Q: The target is a fibronectin type-III domain of human usherin.

Target sequence: EVSPPDLWAVSATQMNVCWSPPTVQNGKITKYLVRYDNKESLAGQGLCLLVSHLQPYSQYNFSLVACTNGGCTASVSKSAWTMEALPE

Starting minibinder: SLEEFLDELLSSETAIRAIEEAVRYVEERVSDPRKLRGARANMERLRDHLRRNPEGSILASQLYDILVAVFEAQGISVSELDAFMERFIASQ

Here is the predicted structure of the unmutated complex.
């Protein structure tokens, strides 16, 4: 079972996405991916990924994908807002 | 060197030490209470996440990118961050 990531905005355009390893002992995790906006970003073996180039004051849904040699499992999504930007 | 460090996968323990030093650095340099509170909260949240995952790790490049984002939001230049990181690396 893969839990959704923790999310917090760092700026109007960046979201820090962090997670804990799954507690299930079905094999070794070979990689993590972060899904959002129909995209996947490779996070490798680390437990955090800074997602950049987001729109200010916008809501994004993120899910975590954890993979072993036996396959991949995705978490449910969790949502968060980016910060507001200064008006132009 | 900083370049060699950024290729490393850091243990939670090492990353926590870097974050704690970064918090002290920002506290010494940021005089605006609103800016200080935000910067500290961001860094402490990452530290607390790593504390909950003591056997975990974070890519040094990801830690650096997070610190760049936090420092720049506070008006602290990337060159100042790089100098901070070089001192941290030397202390290890």

All structures and binding outcomes here come from computation rather than measurement.

What does I58L/Q62I/I66Y do? Binder Ile58 rests on target Cys48, Gln62 lies against target Leu49 and hydrogen-bonds to the Leu50 backbone, and Ile66 meets target Asn16 and Leu50.

A: It comes out far behind the starting design in the prediction, with no reliable binding pose. Tyrosine may be too bulky at 66, but the mutations cannot be judged separately.

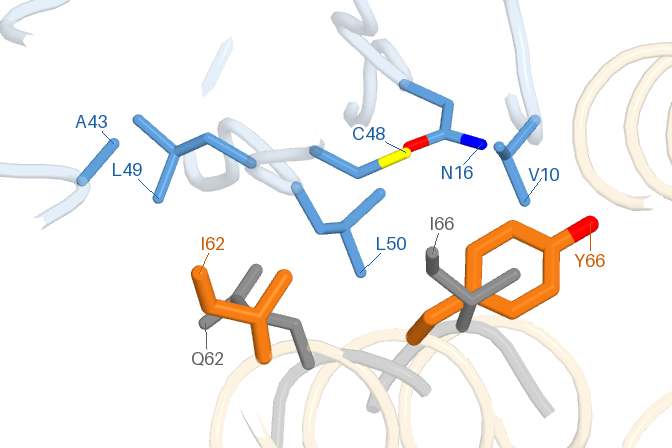
Q62I and I66Y near target Asn16, Leu49 and Leu50, with old side chains gray, new ones orange and target residues blue. Each close-up shows one of several predicted models, with close polar atoms joined by dashes; the text goes by what most predictions agree on, which may be fewer bonds.

Q: And R45W/N53M/I58M? Binder Arg45 leans on target Trp8, Asn53 hydrogen-bonds to target Ser20 and touches Leu47, and Ile58 covers target Cys48.

A: This variant underperforms badly in silico and cannot be placed with confidence. Methionine cannot replace asparagine's polar side chain, though any of these mutations could be responsible.

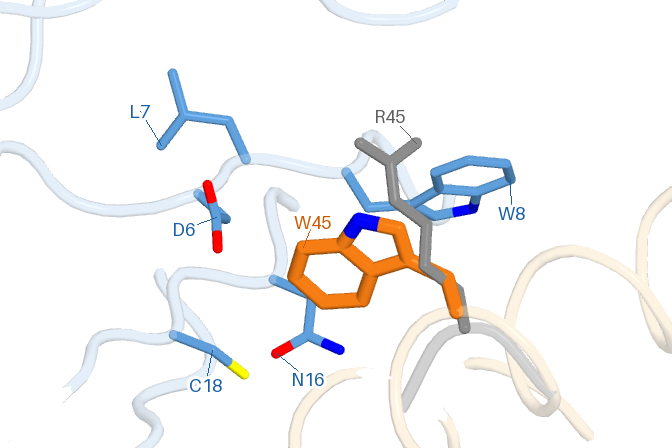
R45W beside target Asp6, Leu7 and Trp8.

Q: What about Q62N alone, shortening the binder side chain that reaches target Leu49 and the Leu50 backbone?

A: The prediction is about level. Asn62 still contacts target Leu49 and bonds to the Cys48 backbone instead, apparently an even trade. The starting design remains the best design so far.

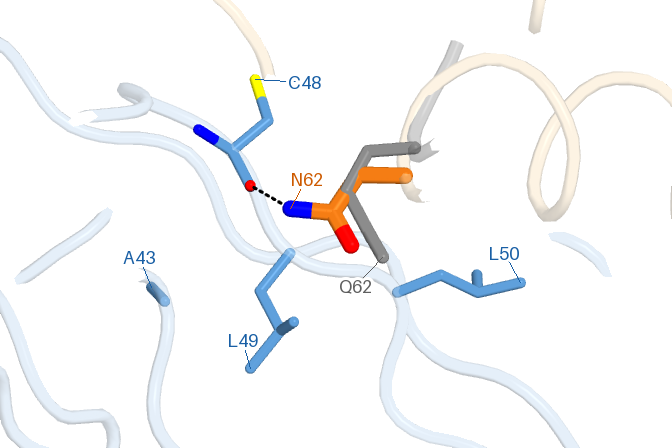
Q62N with target Cys48, Leu49 and Leu50.

Q: Binder Asp65, in helix 4, only grazes target Leu50. How does D65I fare?

A: It comes out behind in the prediction. Ile65 does settle against target Leu50, so the contacts don't explain the loss.

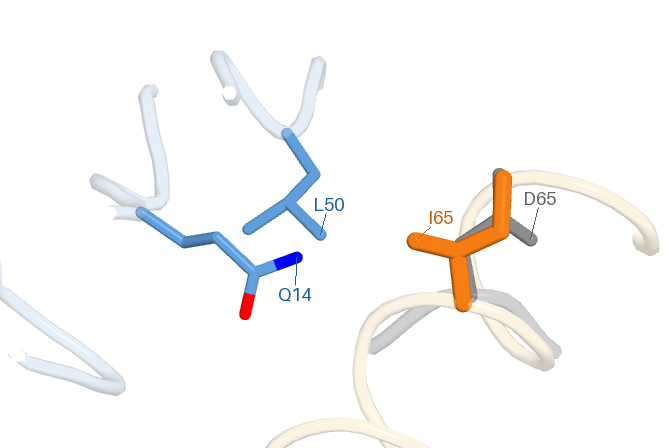
D65I near target Gln14 and Leu50.

Q: Next is L46I/H49N, in helix 3. Binder Leu46 brushes target Trp8, Asn16, Cys18 and Cys48. Binder His49 sits against target Cys18 and Trp19, hydrogen-bonding to the latter's backbone.

A: The pair underperforms in silico. Ile46 presses on target Asn16, while Asn49 keeps the hydrogen bond and the Cys18 contact but stops packing against Trp19. Losing the ring may matter, as may isoleucine's poorer fit in a helix.

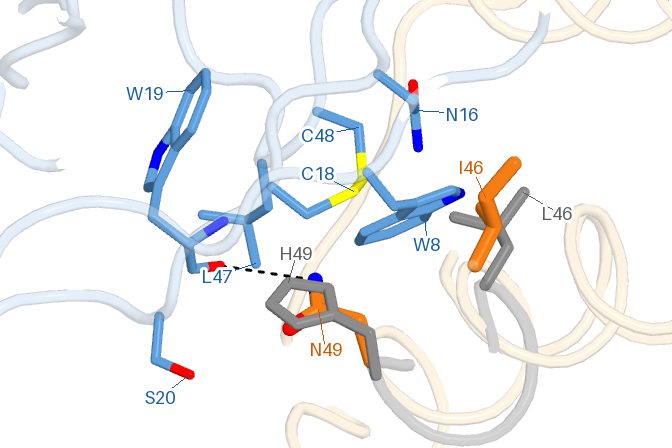
L46I and H49N among target Asn16, Cys18 and Trp19.

Q: What happens with just R45I, at the binder residue lying on target Trp8?

A: It falls far behind in the prediction, and no dependable pose emerges. Arginine's long, flat-tipped side chain can lie along a tryptophan ring, which short, branched isoleucine probably cannot match.

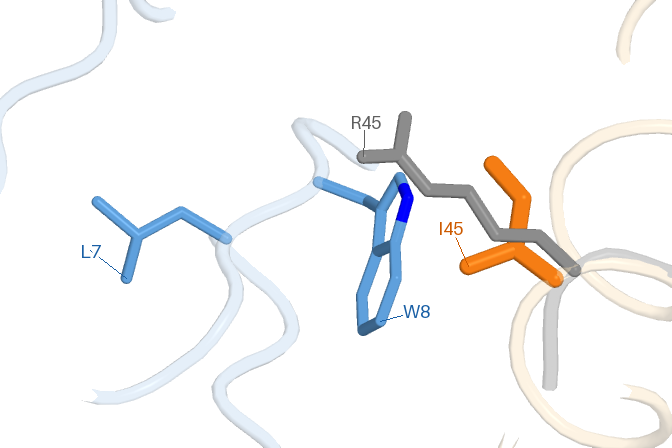
R45I next to target Leu7 and Trp8.

Q: And H49M, replacing the binder histidine that engages target Cys18 and Trp19?

A: In silico, it underperforms. Met49 touches target Cys18 and Leu47 but loses both the packing and the hydrogen bond with Trp19. Extra nonpolar contact seems not to compensate.

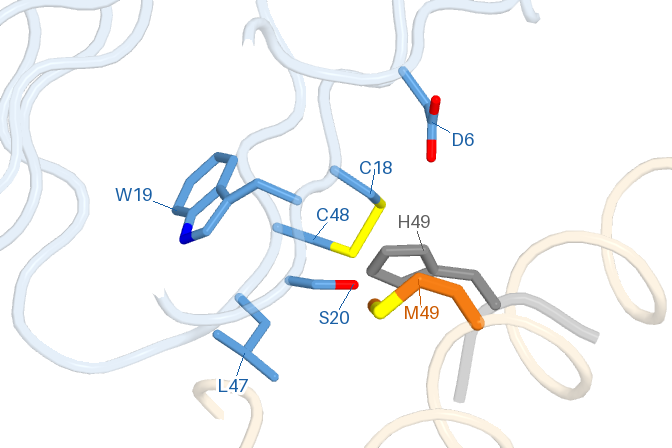
H49M with target Cys18, Trp19 and Leu47.

Q: Consider L46N/R52Y/N53M. Binder Leu46 skims target Trp8, Asn16, Cys18 and Cys48, Arg52 just reaches target Asp6, and Asn53 bonds to target Ser20 while touching Leu47.

A: The prediction puts it far behind, without a trustworthy pose. Asn46 brings a polar group to a largely nonpolar patch, Tyr52 removes a positive charge near an acid, and Met53 gives up the amide. Each could contribute.

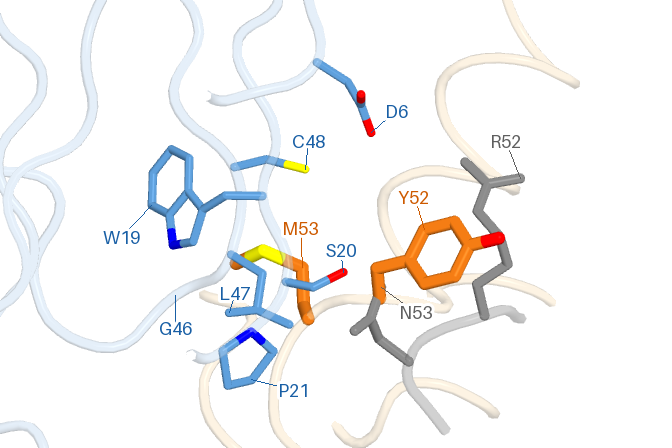
R52Y and N53M near target Asp6, Ser20 and Leu47, with the variant laid onto the earlier design's pose.

Q: How about H49F/Q62N/M85V? Binder His49 holds target Cys18 and Trp19, Gln62 meets target Leu49 and Leu50, and Met85 has no lasting target contact.

A: This one underperforms in silico. Phe49 contacts target Cys18, Leu47 and Cys48 but not Trp19, and Asn62 bonds to the target's Cys48 backbone. Binder Asn42 gains hydrogen bonds to target Trp8 and Ala9, while binder Asn53 loses target Ser20. Since Q62N alone is neutral and Val85 stays off the interface, Phe49 is the likeliest cause.

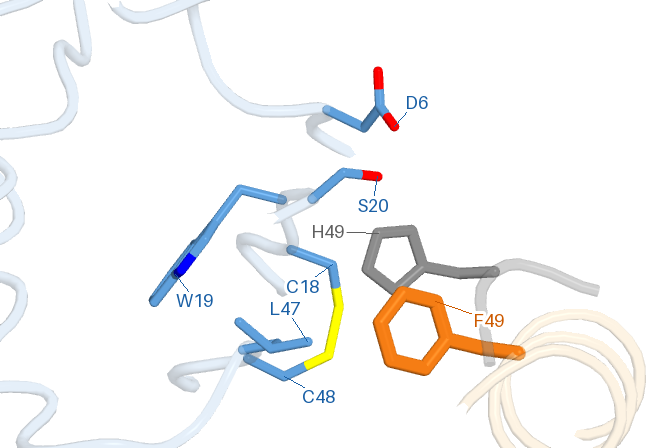
H49F beside target Cys18, Trp19, Leu47 and Cys48.

Q: What of R45Y/H49W/N53I? The original binder residues touch, respectively, target Trp8, Cys18 and Trp19, and Ser20 and Leu47.

A: It comes out behind in the prediction. Tyr45 stays on target Trp8, Trp49 packs broadly and retains the bond to target Trp19, and Ile53 touches target Ser20 without hydrogen-bonding. The pose shifts, adding contacts that include a salt bridge from binder Arg52 to target Asp6. However, binder Ser57 loses its backbone hydrogen bond with target Leu47, and binder Ile58 and Gln62 leave target Cys48 and Leu49. The larger rings may pry the binder off this edge.

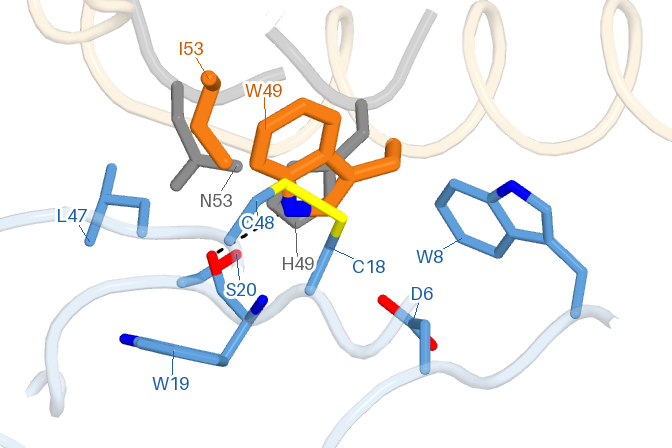
H49W and N53I among target Trp19, Ser20, Leu47 and Cys48.

Q: And L59M/I66A? Binder Leu59, in a short strand, grazes target Ala43, while Ile66 rests on target Asn16 and Leu50.

A: The variant underperforms in silico. Met59 remains marginal, and Ala66 loses target Asn16 and hardly reaches Leu50. Binder Leu9 and Leu46 gain contact with target Gln45 and Cys48, respectively, but the lost bulk at 66 plausibly outweighs that.

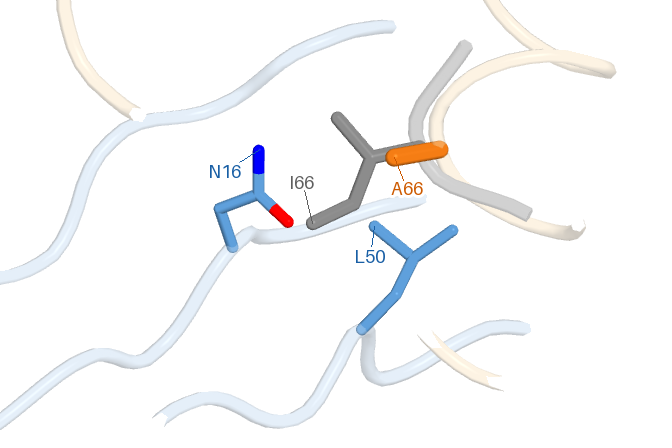
I66A facing target Asn16 and Leu50.

Q: What does Q62H do to the binder's contacts with target Leu49 and the Leu50 backbone?

A: The prediction is essentially unchanged. His62 keeps target Leu49 but makes no hydrogen bond, suggesting that bond is dispensable. The starting design is still the best design so far.

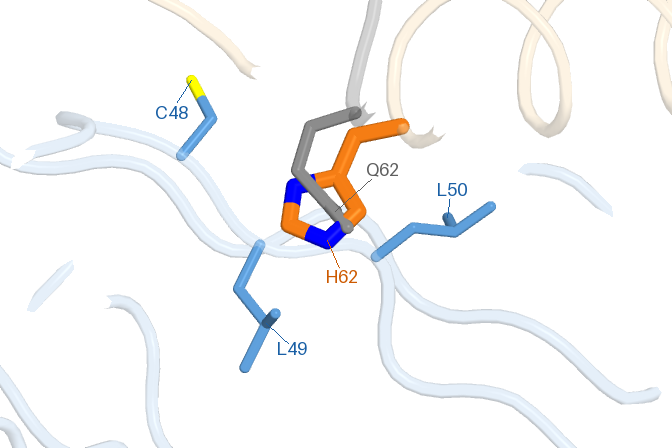
Q62H alongside target Cys48, Leu49 and Leu50.

Q: Binder Ala69, in helix 4, sits on target Val10. What about A69E?

A: It comes out behind in the prediction. Glu69 contacts target Gln14 instead, and binder Ile66 loses target Asn16. A long, charged side chain probably fits poorly against the valine and nudges the helix.

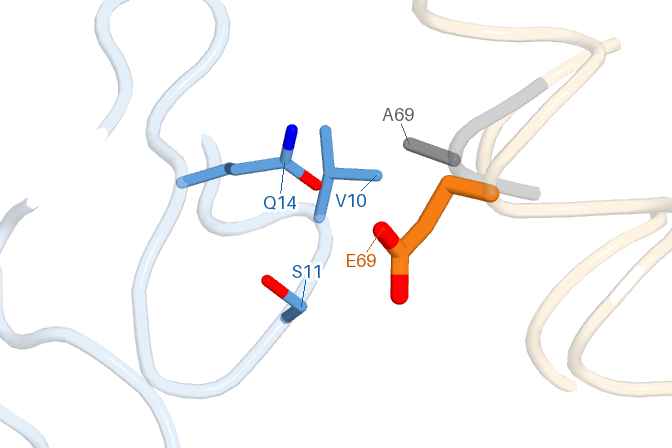
A69E near target Val10, Ser11 and Gln14.

Q: How does N42T/L46E/I58F fare? Binder Asn42 lightly touches target Trp8, Ala9 and Val10, Leu46 brushes target Trp8, Asn16, Cys18 and Cys48, and Ile58 lies on target Cys48.

A: It underperforms by a wide margin in silico, with no convincing pose. Burying a charge at 46 or crowding 58 with a ring could each be costly.

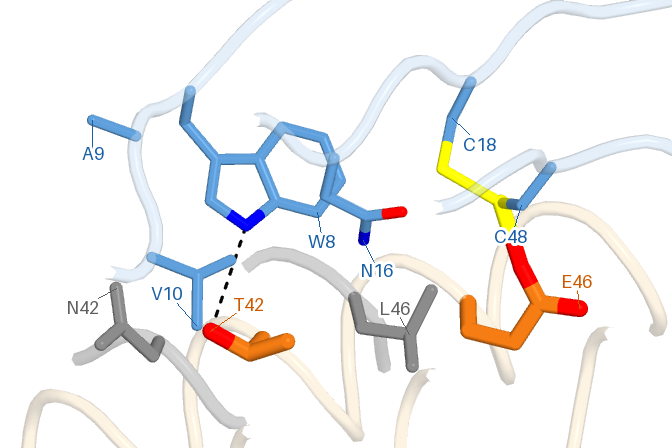
N42T and L46E near target Trp8, Val10, Asn16 and Cys18.

Q: And L59E, where the binder's leucine only grazes target Ala43?

A: It comes out far ahead in the prediction and becomes the best design so far. Glu59 lightly touches the target from Ala43 through Gly46, and binder Leu9 contacts target Gln45. That Leu9 contact also appears with L59M/I66A, so it is no guarantee of a gain. Glutamate may suit the loop's exposed backbone NH groups better than leucine, though such light contacts don't fully explain the effect.

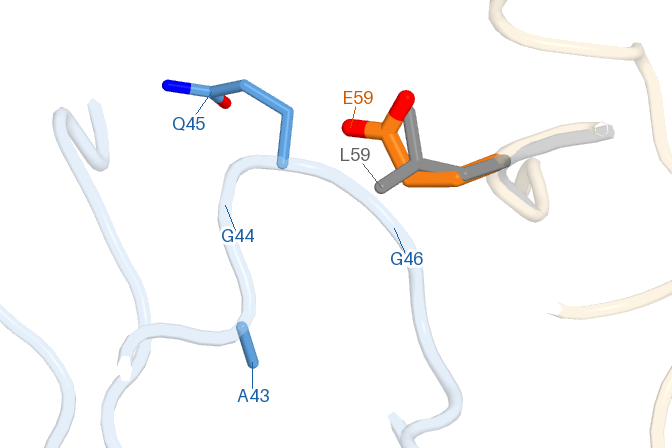
L59E beside target Ala43, Gly44, Gln45 and Gly46.

Q: With Glu59 kept, what does E21R/N42Q do? Binder Glu21 has no stable target contact, and Asn42 just reaches target Trp8, Ala9 and Val10.

A: It outperforms the L59E design in silico and is now the best design so far. Gln42 hydrogen-bonds to target Trp8 and the Ala9 backbone and rests on Val10, while Arg21 stays off the interface. Glutamine's longer reach is the likely reason, although neither mutation appears alone.

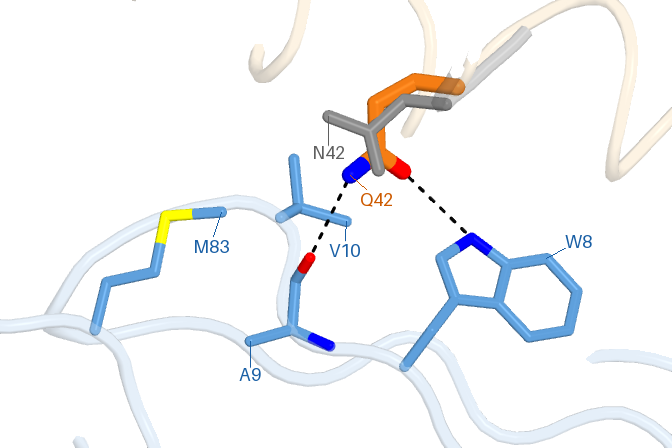
N42Q with target Trp8, Ala9 and Val10.

Q: On top of those, what about Q74N/E80I/M85L? None of these binder residues, in helices 4 and 5, consistently touches the target.

A: The variant comes out ahead in the prediction, so all are kept. The new side chains make no lasting target contact either, but binder Ala73 now meets target Val10. The binder's helices may have repacked, with no single mutation clearly responsible.

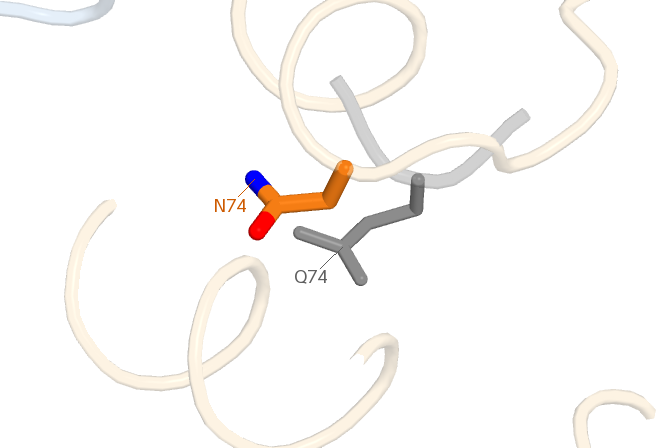
Q74N, with no target residue close enough to be drawn.

Q: Which design is best overall?

A: The one carrying E21R/N42Q/L59E/Q74N/E80I/M85L, which far outperforms the start in silico. In its confidently modelled interface, binder Glu59 hydrogen-bonds to the backbone of target Gln45, and binder Ala69 rests on target Leu50.

Final sequence: SLEEFLDELLSSETAIRAIERAVRYVEERVSDPRKLRGARAQMERLRDHLRRNPEGSIEASQLYDILVAVFEANGISVSILDAFLERFIASQ

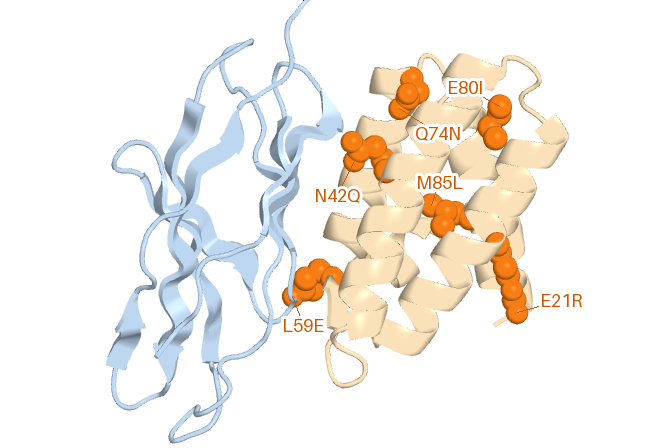
The whole final complex, with the target pale blue, the binder pale orange and side chains that differ from the start as orange spheres.

Q: What does this target want from a binder?

A: Along binder helix 3, the predictions favor glutamine at 42 against target Trp8 through Val10, arginine at 45 on target Trp8, and histidine at 49, both packing and hydrogen-bonding with target Trp19. In the following loop and strand, they favor keeping Asn53 on target Ser20, the Ser57 backbone bonded to target Leu47, and Ile58 on target Cys48. The largest predicted gain comes from glutamate at 59, beside the target's Gln45 loop.

On helix 4, binder position 62 accepts glutamine, asparagine or histidine next to target Leu49. The predictions favor a medium-sized hydrophobic residue at 66 against target Asn16 and Leu50, and a small one at 69.

They disfavor isoleucine at 45 or 65, methionine at 49 and glutamate at 69. Every variant changing binder Leu46, Asn53, Ile58 or Ile66 also falls behind, though always alongside other mutations. Added hydrophobic contact does not reliably raise predicted affinity here, and the predictions favor polar side chains that reach the target's exposed backbone while the existing packing stays intact.